Reshaping a nanobody against a tetratricopeptide repeat protein

The surface this nanobody covers is mostly helical, made of alanine, leucine and proline side chains mixed with polar and charged ones. It belongs to a tetratricopeptide repeat-containing protein from Gammaproteobacteria, and the target sequence may be one domain of that protein. All structures and outcomes here are computed predictions, plausible but untested by experiment.

Target sequence: MDLQDFNGDGLYFDEPQSAALDRLLAAAAEQYAEGGAEPPLLAAQALAPDNLSVLVGLYRFYYYQHRYQDALHIALRVMAVVGPRLGLPADWRHIDQDALVMAAARGIGLLRFHLLALKGAGYLCLRLGRFEQGKAMLVKVVELDTDNRLGARLLLDVLAANNAEIVTFPIAATAETRP

Starting nanobody: QVQLVESGGGLVQAGGSLRLSCAASGRTDGIDLMGWFRQAQGKEREFVATILISDGSAYYTNSVKGRFTISRDDATNTVYLQMNSLKPEDTAIYYCAALRKVTSDDDDGPIVTSYWGQGTQVTVSS

Backbone model:
């Protein structure tokens, strides 16, 4: 399961939500296909900036609209919200097996959700041409997901198979990201 | 810091009109949405209308569609809510809200903050 496929109706989040928030999320769902979901989603975010159902709604919207930079920002925000609740280090590079054991004791469902956000961020970095960052994120998910339940190994295998093509086309992105 | 100041509330008879204003000041760069919420006595705050700064698209709760219009003056960072055909059930404190999103070149992820005005009372007598 990927973060964009999460339907979000309280399955992972044991948090009370106001009726106003629920109505805005429902309105966004009804207007999804034409790109009309952004105003009600941002209005929901104004009510509850860190609400995970709102963040998942925004992520799904941006992902399917091919607004990958916006989707990446949401995935990073999900990690910033969830990580402290699990006692995880702020820098995902520093998550180790001891941190995982502590996080699982606090909430295995939220931990899985955090790892899905890291996987999503890694994939989106690859789509945006940030190959080293995306690879590092996916390698981390594979290290932490010993049974490969999140499927990050497949993405790394695809990246490795294309390595020669990536090298022979040094992307002007390094020149474009120069100030 | 963003500061929001509402004005234009008051007492009006049913069927009447009011125009609310919300002026944004301070660090207004990065505001991507402004809008109106309301709270009647003893009830939860509810959404009324919003406008996206990027393209001016507006969204309204069903109970106000066709009666209320949200608009924005970019030159003054002011958002308006024109309320026509007012009903007693529109009686509430009306709050202006702004959503500010700040992204950095360092790719640290966005900081998202909501800001709220103090509210302006709207009372619609029957």
């Amino acid at each position: 399961m990927d973060l964009q496929d999460f339907n979000g109706d309280g399955l992972y989040f044991d948090e009370p939500q106001s009726a106003a928030l629920d109505r805005l999320l429902a309105a966004a769902a009804e207007q999804y296909a034409e790109g009309g979901a952004e105003p009600p989603l941002l209005a929901a975010q104004a009510l509850a900036p860190d609400n995970l159902s709102v963040l998942v709604g925004l992520y799904r919207f941006y992902y399917y609209q091919h607004r990958y930079q916006d989707a990446l920002h949401i995935a990073l925000r999900v990690m910033a919200v969830v990580g402290p609740r699990l006692g995880l280090p702020a820098d995902w590079r520093h998550i180790d097996q001891d941190a995982l054991v502590m996080a699982a004791a606090r909430g295995i469902g939220l931990l899985r959700f955090h790892l899905l956000a890291l996987k999503g961020a890694g994939y989106l970095c690859l789509r945006l041409g940030r190959f080293e960052q995306g690879k590092a994120m996916l390698v981390k998910v594979v290290e932490l997901d010993t049974d490969n339940r999140l499927g990050a190994r497949l993405l790394l295998d695809v990246l490795a198979a294309n390595n020669a093509e990536i090298v022979t086309f040094p992307i002007a992105a390094t020149a474009e990201t120069r100030p | 810091q963003v500061q929001l100041v509402e004005s234009g509330g008051g007492l009006v008879q049913a069927g009447g009109s009011l125009r609310l204003s919300c002026a944004a000041s301070g660090r207004t760069d990065g505001i991507d949405l402004m809008g109106w919420f309301r709270q009647a006595q003893g009830k939860e705050r509810e959404f009324v209308a919003t406008i996206l700064i990027s393209d001016g698209s507006a969204y309204y709760t069903n109970s106000v569609k066709g009666r209320f219009t949200i608009s924005r003056d970019d030159a003054t960072n002011t958002v308006y809510l024109q309320m026509n055909s007012l009903k007693p059930e529109d009686t509430a404190i009306y709050y202006c809200a702004a959503l500010r999103k700040v992204t950095s070149d360092d790719d640290d992820g966005p900081i998202v903050t909501s800001y709220w005005g103090q509210g302006t009372q709207v009372t619609v007598s029957s």

Residues are numbered sequentially along each chain, without an antibody numbering scheme. At the start, the binder meets the target with its framework and all three variable loops, CDR1, CDR2 and CDR3. Each variant makes one swap in the baseline, meaning the best design so far, and is compared with it.

Variant 1. L99H, in the binder's CDR3, strongly disfavors predicted binding to the target. Leu99 rests against the target's Leu42, Gln45 and Ala46, whereas with histidine the model cannot place the binder reliably. A flat, polar ring is probably a poor substitute for leucine on this largely nonpolar patch. The baseline stays.

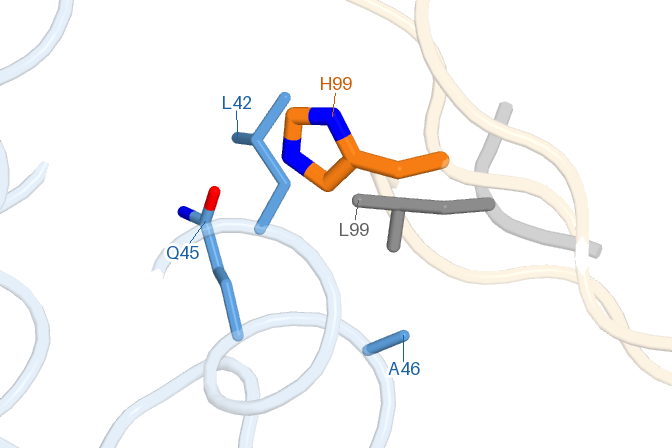
L99H is shown near the target's Leu42, Gln45 and Ala46, with the old side chain in gray, the new one in orange and target residues in blue. Only one of the repeated predictions is pictured each time, with dashes for its possible hydrogen bonds; some don't hold up in repeat predictions, and the text doesn't count them.

Variant 2. Versus the baseline, the L99I variant is predicted to be by far the weaker binder. Isoleucine touches the same target residues, Leu42, Gln45 and Ala46, and the binder's Trp116 even gains contact with Ala46, so the contacts do not explain the loss. Isoleucine branches closer to the backbone, which may make exact shape the issue. Leu99 stays.

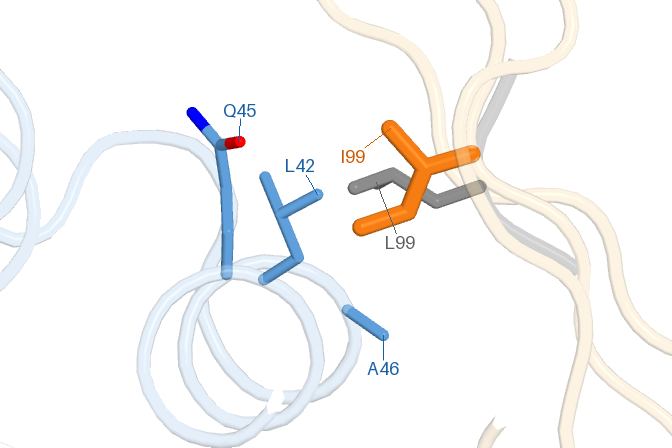
L99I is shown with the target's Leu42, Gln45 and Ala46.

Variant 3. Predicted binding under D107E, in CDR3, is preserved. Asp107 only grazes the target's Leu76 and Gln133. The longer glutamate forms a salt bridge with the target's Arg93 but also approaches its negatively charged Asp91. Attraction and repulsion may cancel, and the swap is not kept.

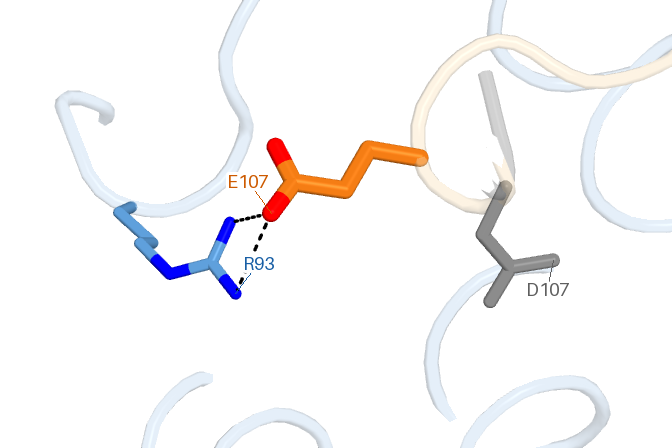
D107E is shown by the target's Arg93, with the old binder overlaid on the new pose.

Variant 4. S57L, in CDR2, has a neutral influence on modelled binding. Serine hardly reaches the target's Pro39, while leucine settles against it. The pairing is chemically sensible, but the binder's Thr50 and Leu52 already contact that proline, so more coverage may add little. Ser57 stays.

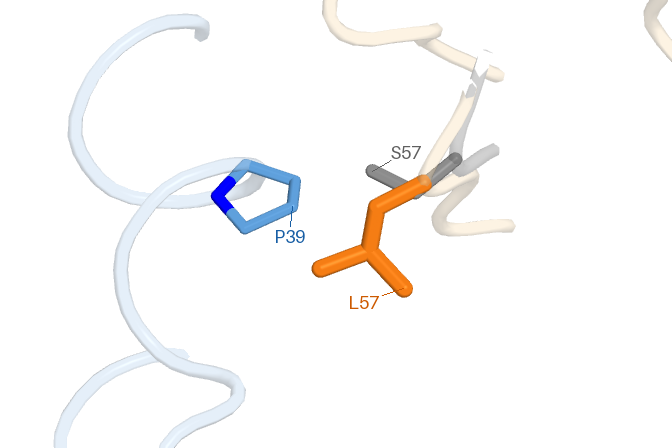
L57 and the serine it replaces in S57L are shown beside the target's Pro39.

Variant 5. The L99F variant is expected to bind far more weakly than the baseline. Leucine's contacts with the target's Leu42, Gln45 and Ala46 give way to an uncertain binding arrangement. Phenylalanine is hydrophobic too, so that property alone seems insufficient, and its rigid ring may not fit. The swap is dropped.

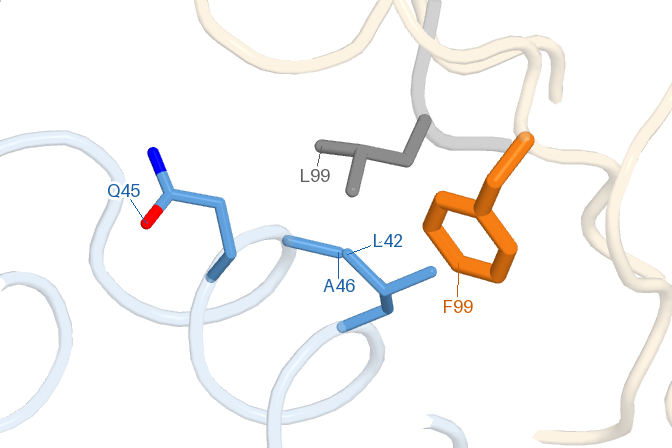
L99F is shown near the target's Leu42, Gln45 and Ala46.

Variant 6. Computed binding under L33D, in CDR1, is severely impaired. Leu33 lies against the target's Leu42, and with aspartate no dependable complex emerges. The likely cost is twofold: a hydrophobic contact disappears, and a charge that prefers water is put beside a nonpolar side chain. Leu33 stays.

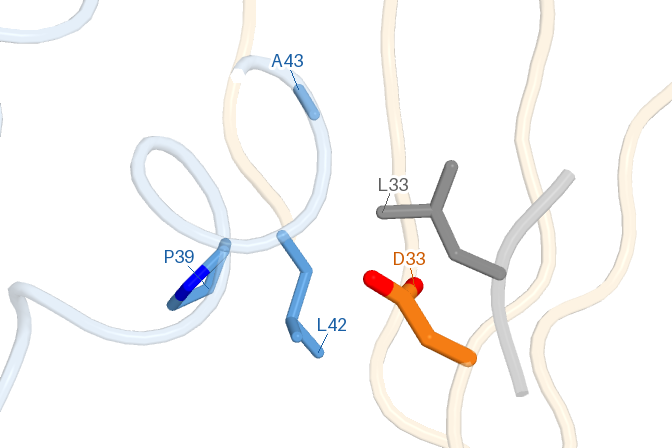
L33D is shown with the target's Pro39, Leu42 and Ala43.

Variant 7. T50V, in CDR2, makes no clear difference to predicted binding. Valine has nearly threonine's shape, with a methyl replacing the hydroxyl. It keeps the contact with the target's Pro39 and adds Ala43, while the binder's Leu52 reaches the target's Leu42. Either small, branched side chain appears adequate, and Thr50 stays.

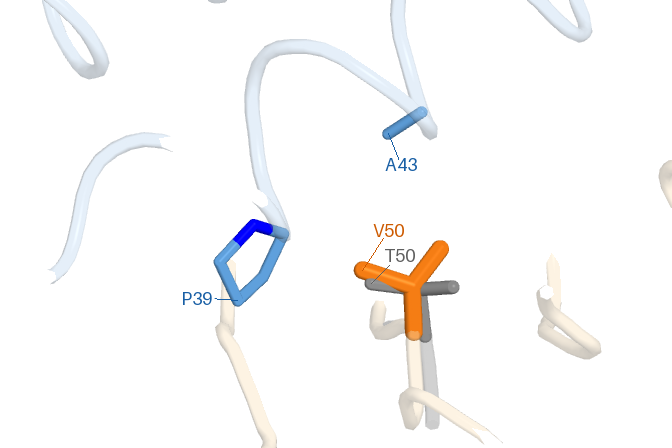
T50V is shown with the target's Pro39 and Ala43.

Variant 8. Versus the baseline, the Y59W variant is predicted to be an equally good binder. Tyr59, in CDR2, lies across the target's Ala27, Gln31 and Pro40. Tryptophan trades Ala27 for Pro39, and elsewhere the binder's Asp107 gains a hydrogen bond to the target's Gln133. Aromatic faces sit well against proline rings, which may be why both work. Tyr59 stays.

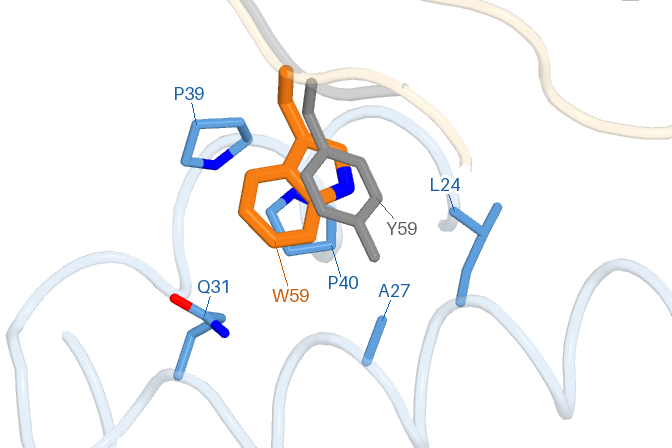
Y59W is shown with the target's Ala27, Gln31, Pro39 and Pro40.

Variant 9. Modelled binding under L99Y is greatly impaired. Where leucine meets the target's Leu42, Gln45 and Ala46, tyrosine leaves the binder without a trustworthy placement. Together with histidine, phenylalanine and isoleucine, this suggests a site selective for leucine's particular shape. The baseline is unchanged.

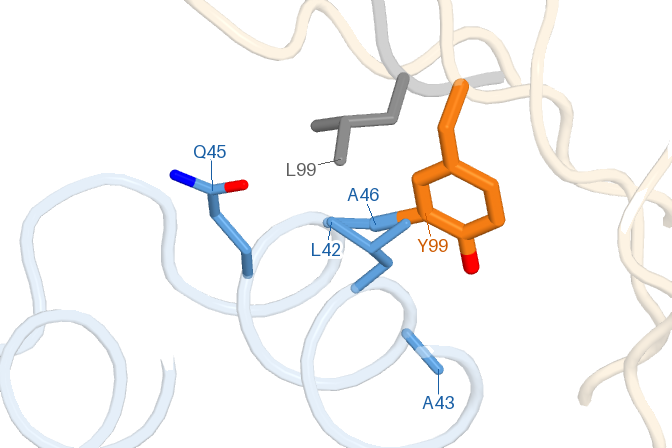
L99Y is shown near the target's Leu42, Ala43, Gln45 and Ala46.

Variant 10. Y59K strongly disfavors computed binding. Tyrosine covers the target's Ala27, Gln31 and Pro40, but the lysine variant yields no reliable docking. Since tryptophan is tolerated, the position probably needs a broad ring, which a flexible, charged chain cannot imitate. The swap is discarded.

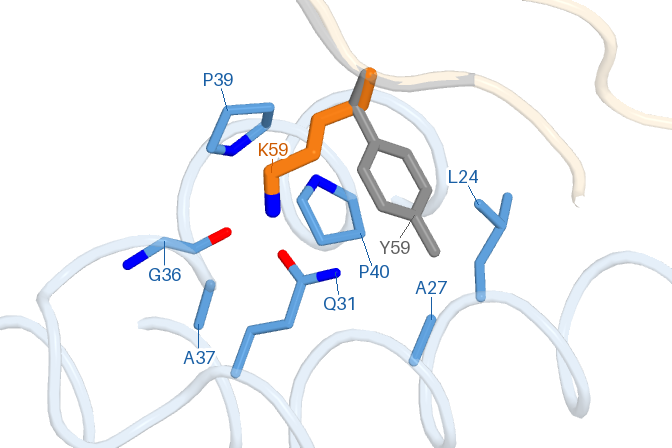
Y59K is shown near the target's Ala27, Gln31 and Pro40, with the variant overlaid on the earlier design's pose.

Variant 11. Versus the baseline, the P110A variant is predicted to be the stronger binder. Both proline and alanine at this CDR3 position touch the target's His73. Elsewhere, the binder's Thr50 gains the target's Ala43 and its Leu52 gains Leu42, while its Phe37 loses Ala43. Similar gains accompany the neutral T50V, so contacts alone do not explain the result. Removing proline's backbone constraint may let the loop settle better. P110A joins the baseline.

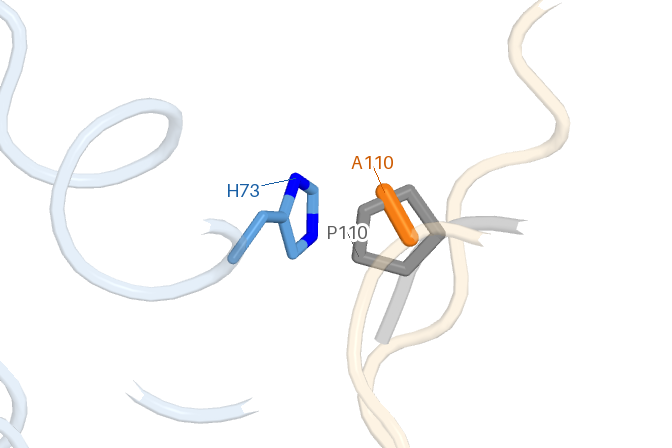
P110A is shown beside the target's His73.

Variant 12. Expected binding under S114T, in CDR3, is preserved. Serine and threonine both touch the target's Ala46 and form a hydrogen bond to its backbone, so the added methyl seems to matter little. The binder's Glu44 also gains a hydrogen bond to the backbone of the target's Ala20, without evident benefit. Ser114 stays.

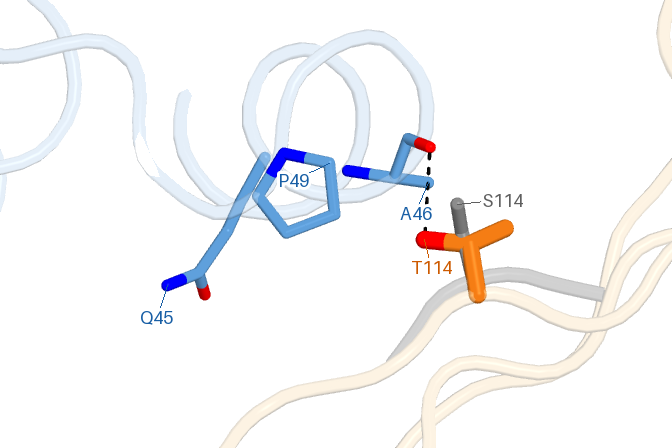
S114T is shown with the target's Gln45, Ala46 and Pro49.

Variant 13. K101W, in CDR3, disfavors predicted binding. Lys101 forms a salt bridge with the target's Asp70. Tryptophan gives that up to lie against the target's Gln45 and Ile74, with a hydrogen bond to Gln45. Other contacts shift both ways: the binder's Phe37, Glu44 and Tyr59 gain some, while its Thr50 and Leu52 lose those acquired with P110A. In this baseline, leaving Asp70 without a positive partner may cost more than the ring returns. Lys101 stays.

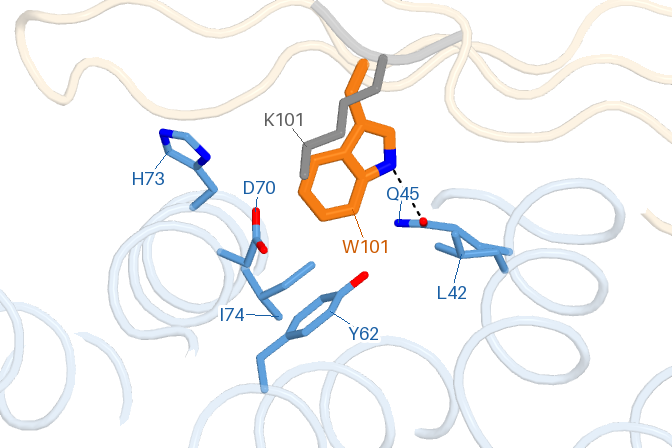
K101W is shown with the target's Gln45, Asp70 and Ile74.

Variant 14. The D32R variant is modelled as a stronger binder than the baseline. Asp32, in CDR1, has no lasting contact with the target, whereas arginine forms salt bridges with the target's Glu38 and Asp70. These apparently outweigh its closeness to the target's positively charged Arg67. The binder's Lys101 also gains contact and a hydrogen bond with the target's His73, and its Phe37 regains Ala43 as its Leu52 loses Leu42. D32R is carried forward alongside P110A.

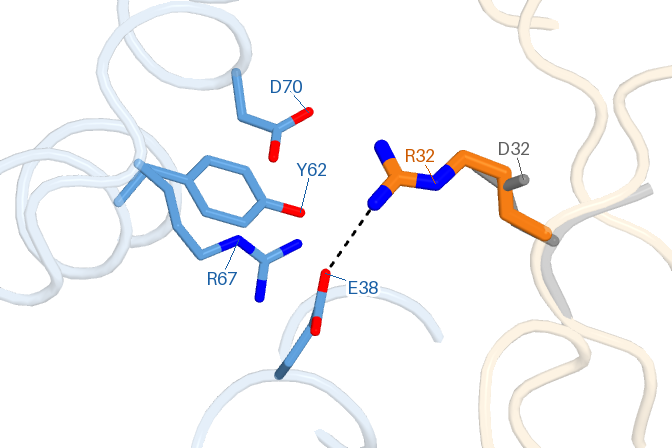
D32R is shown with the target's Glu38, Arg67 and Asp70.

Variant 15. Predicted binding under D108S, in CDR3, is essentially unchanged. Asp108 forms a hydrogen bond with the target's Gln133, while serine merely brushes the target's Leu76. That bond seems dispensable, perhaps because water can satisfy the same polar groups. Asp108 stays.

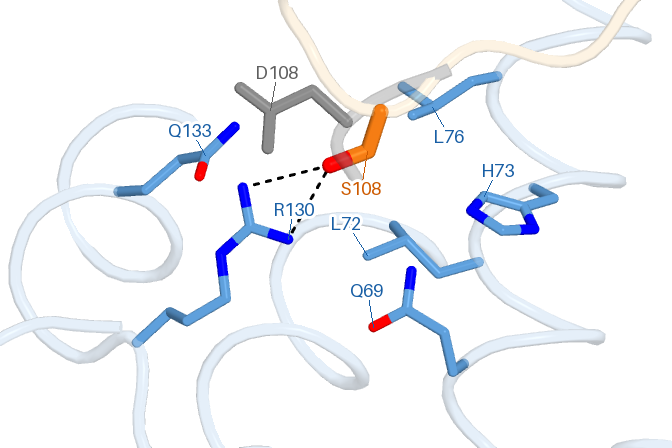
D108S is shown with the target's Leu76 and Gln133.

Variant 16. L99R heavily disfavors modelled binding. Leucine sits against the target's Leu42, Gln45 and Ala46, but with arginine the binder's position becomes uncertain. This patch offers no acidic partner, and a long, charged side chain presumably cannot reproduce leucine's fit. The swap is not kept.

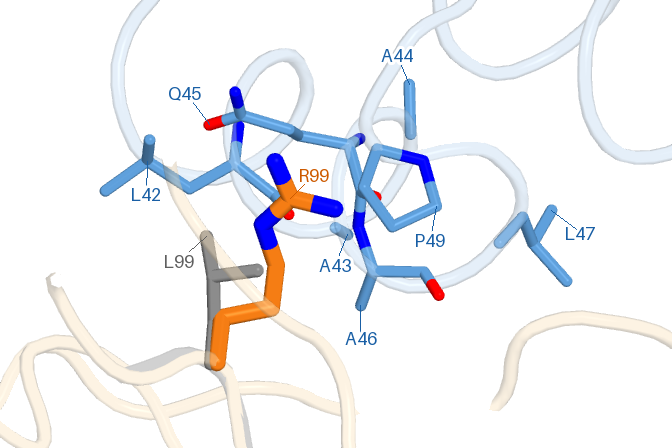
L99R is shown near the target's Leu42, Gln45 and Ala46, with the variant overlaid on the earlier design's pose.

Variant 17. Versus the baseline, which now carries Arg32, the K101W variant is predicted to be the stronger binder. Lysine's salt bridge with the target's Asp70 and its contacts with His73 are lost. Tryptophan instead nestles against the target's Leu42, Tyr62, Asp70 and Ile74 and forms a hydrogen bond to Gln45, while the binder's Tyr59 gains the target's Gln31. Only D32R separates this design from variant 13. Arg32 plausibly takes over the pairing with Asp70, freeing position 101 for a large ring. K101W joins the baseline.

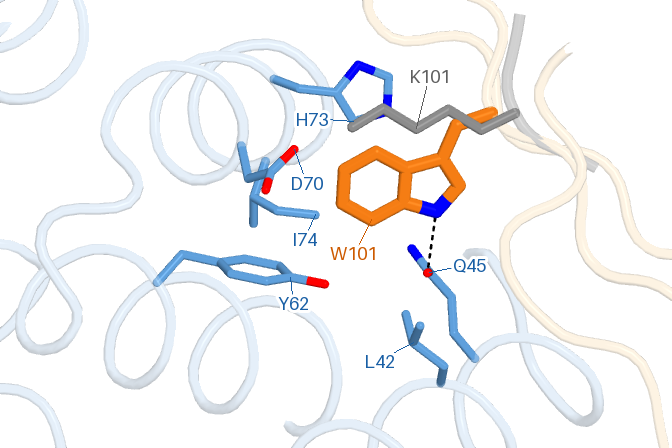
K101W is shown with the target's Leu42, Gln45, Tyr62, Asp70 and Ile74.

Variant 18. Computed binding under W101L is impaired. Leucine holds no persistent contact with the target, giving up tryptophan's contacts with Leu42, Tyr62, Asp70 and Ile74 and its hydrogen bond to Gln45. It is probably too small to span the site, and its side chain has no hydrogen bond donor. Trp101 stays.

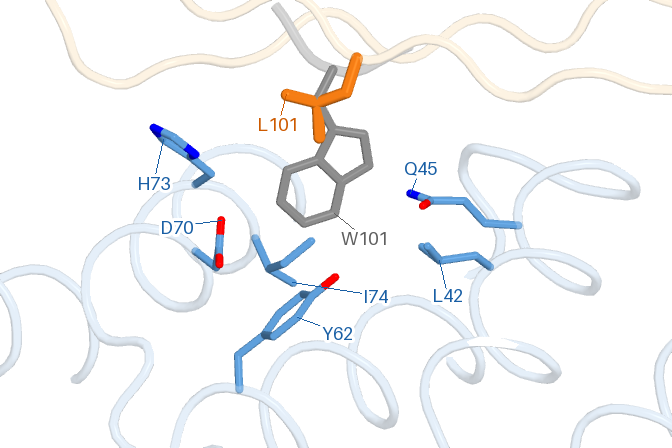
W101L is shown with the target's Leu42, Gln45, Tyr62, Asp70 and Ile74.

The best design overall is variant 17, which combines P110A, D32R and K101W. It is predicted to bind far better than the starting nanobody, and its interface is modelled with confidence.

Final nanobody: QVQLVESGGGLVQAGGSLRLSCAASGRTDGIRLMGWFRQAQGKEREFVATILISDGSAYYTNSVKGRFTISRDDATNTVYLQMNSLKPEDTAIYYCAALRWVTSDDDDGAIVTSYWGQGTQVTVSS

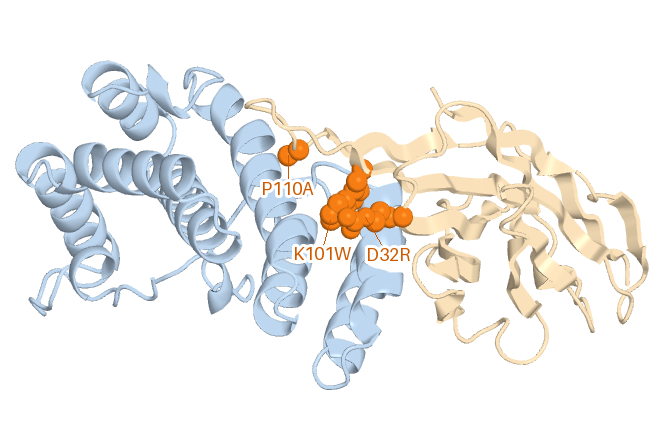
The whole final complex is shown with the target in pale blue, the binder in pale orange and the side chains that differ from the start as orange spheres.

For this target, the predictions favor a closely fitted nonpolar center. The binder's Leu99 covers the target's Leu42, Gln45 and Ala46, and its Leu33 covers Leu42 and Ala43. Position 59 wants an aromatic ring, tyrosine or tryptophan, by the target's Pro39 and Pro40. The framework's Phe37, Phe47 and Trp116 extend the nonpolar contact across the target's Leu24, Ala43 and Leu47, though no swap tests them.

Beside that center, the predictions favor arginine at binder position 32, which in the final design keeps its salt bridge with the target's Asp70. With that arginine present, they favor tryptophan at 101, between the target's Leu42, Tyr62 and Ile74. Alanine is preferred to proline at 110, by the target's His73, and either serine or threonine at 114 can bond to the backbone of the target's Ala46. The swaps tried at binder positions 50, 57, 107 and 108 change little.

The predictions argue against charged side chains at binder positions 33, 59 and 99, against rings or even isoleucine in place of Leu99, and against shrinking Trp101 to leucine. They also discourage giving up Lys101 unless another positive side chain can pair with the target's Asp70.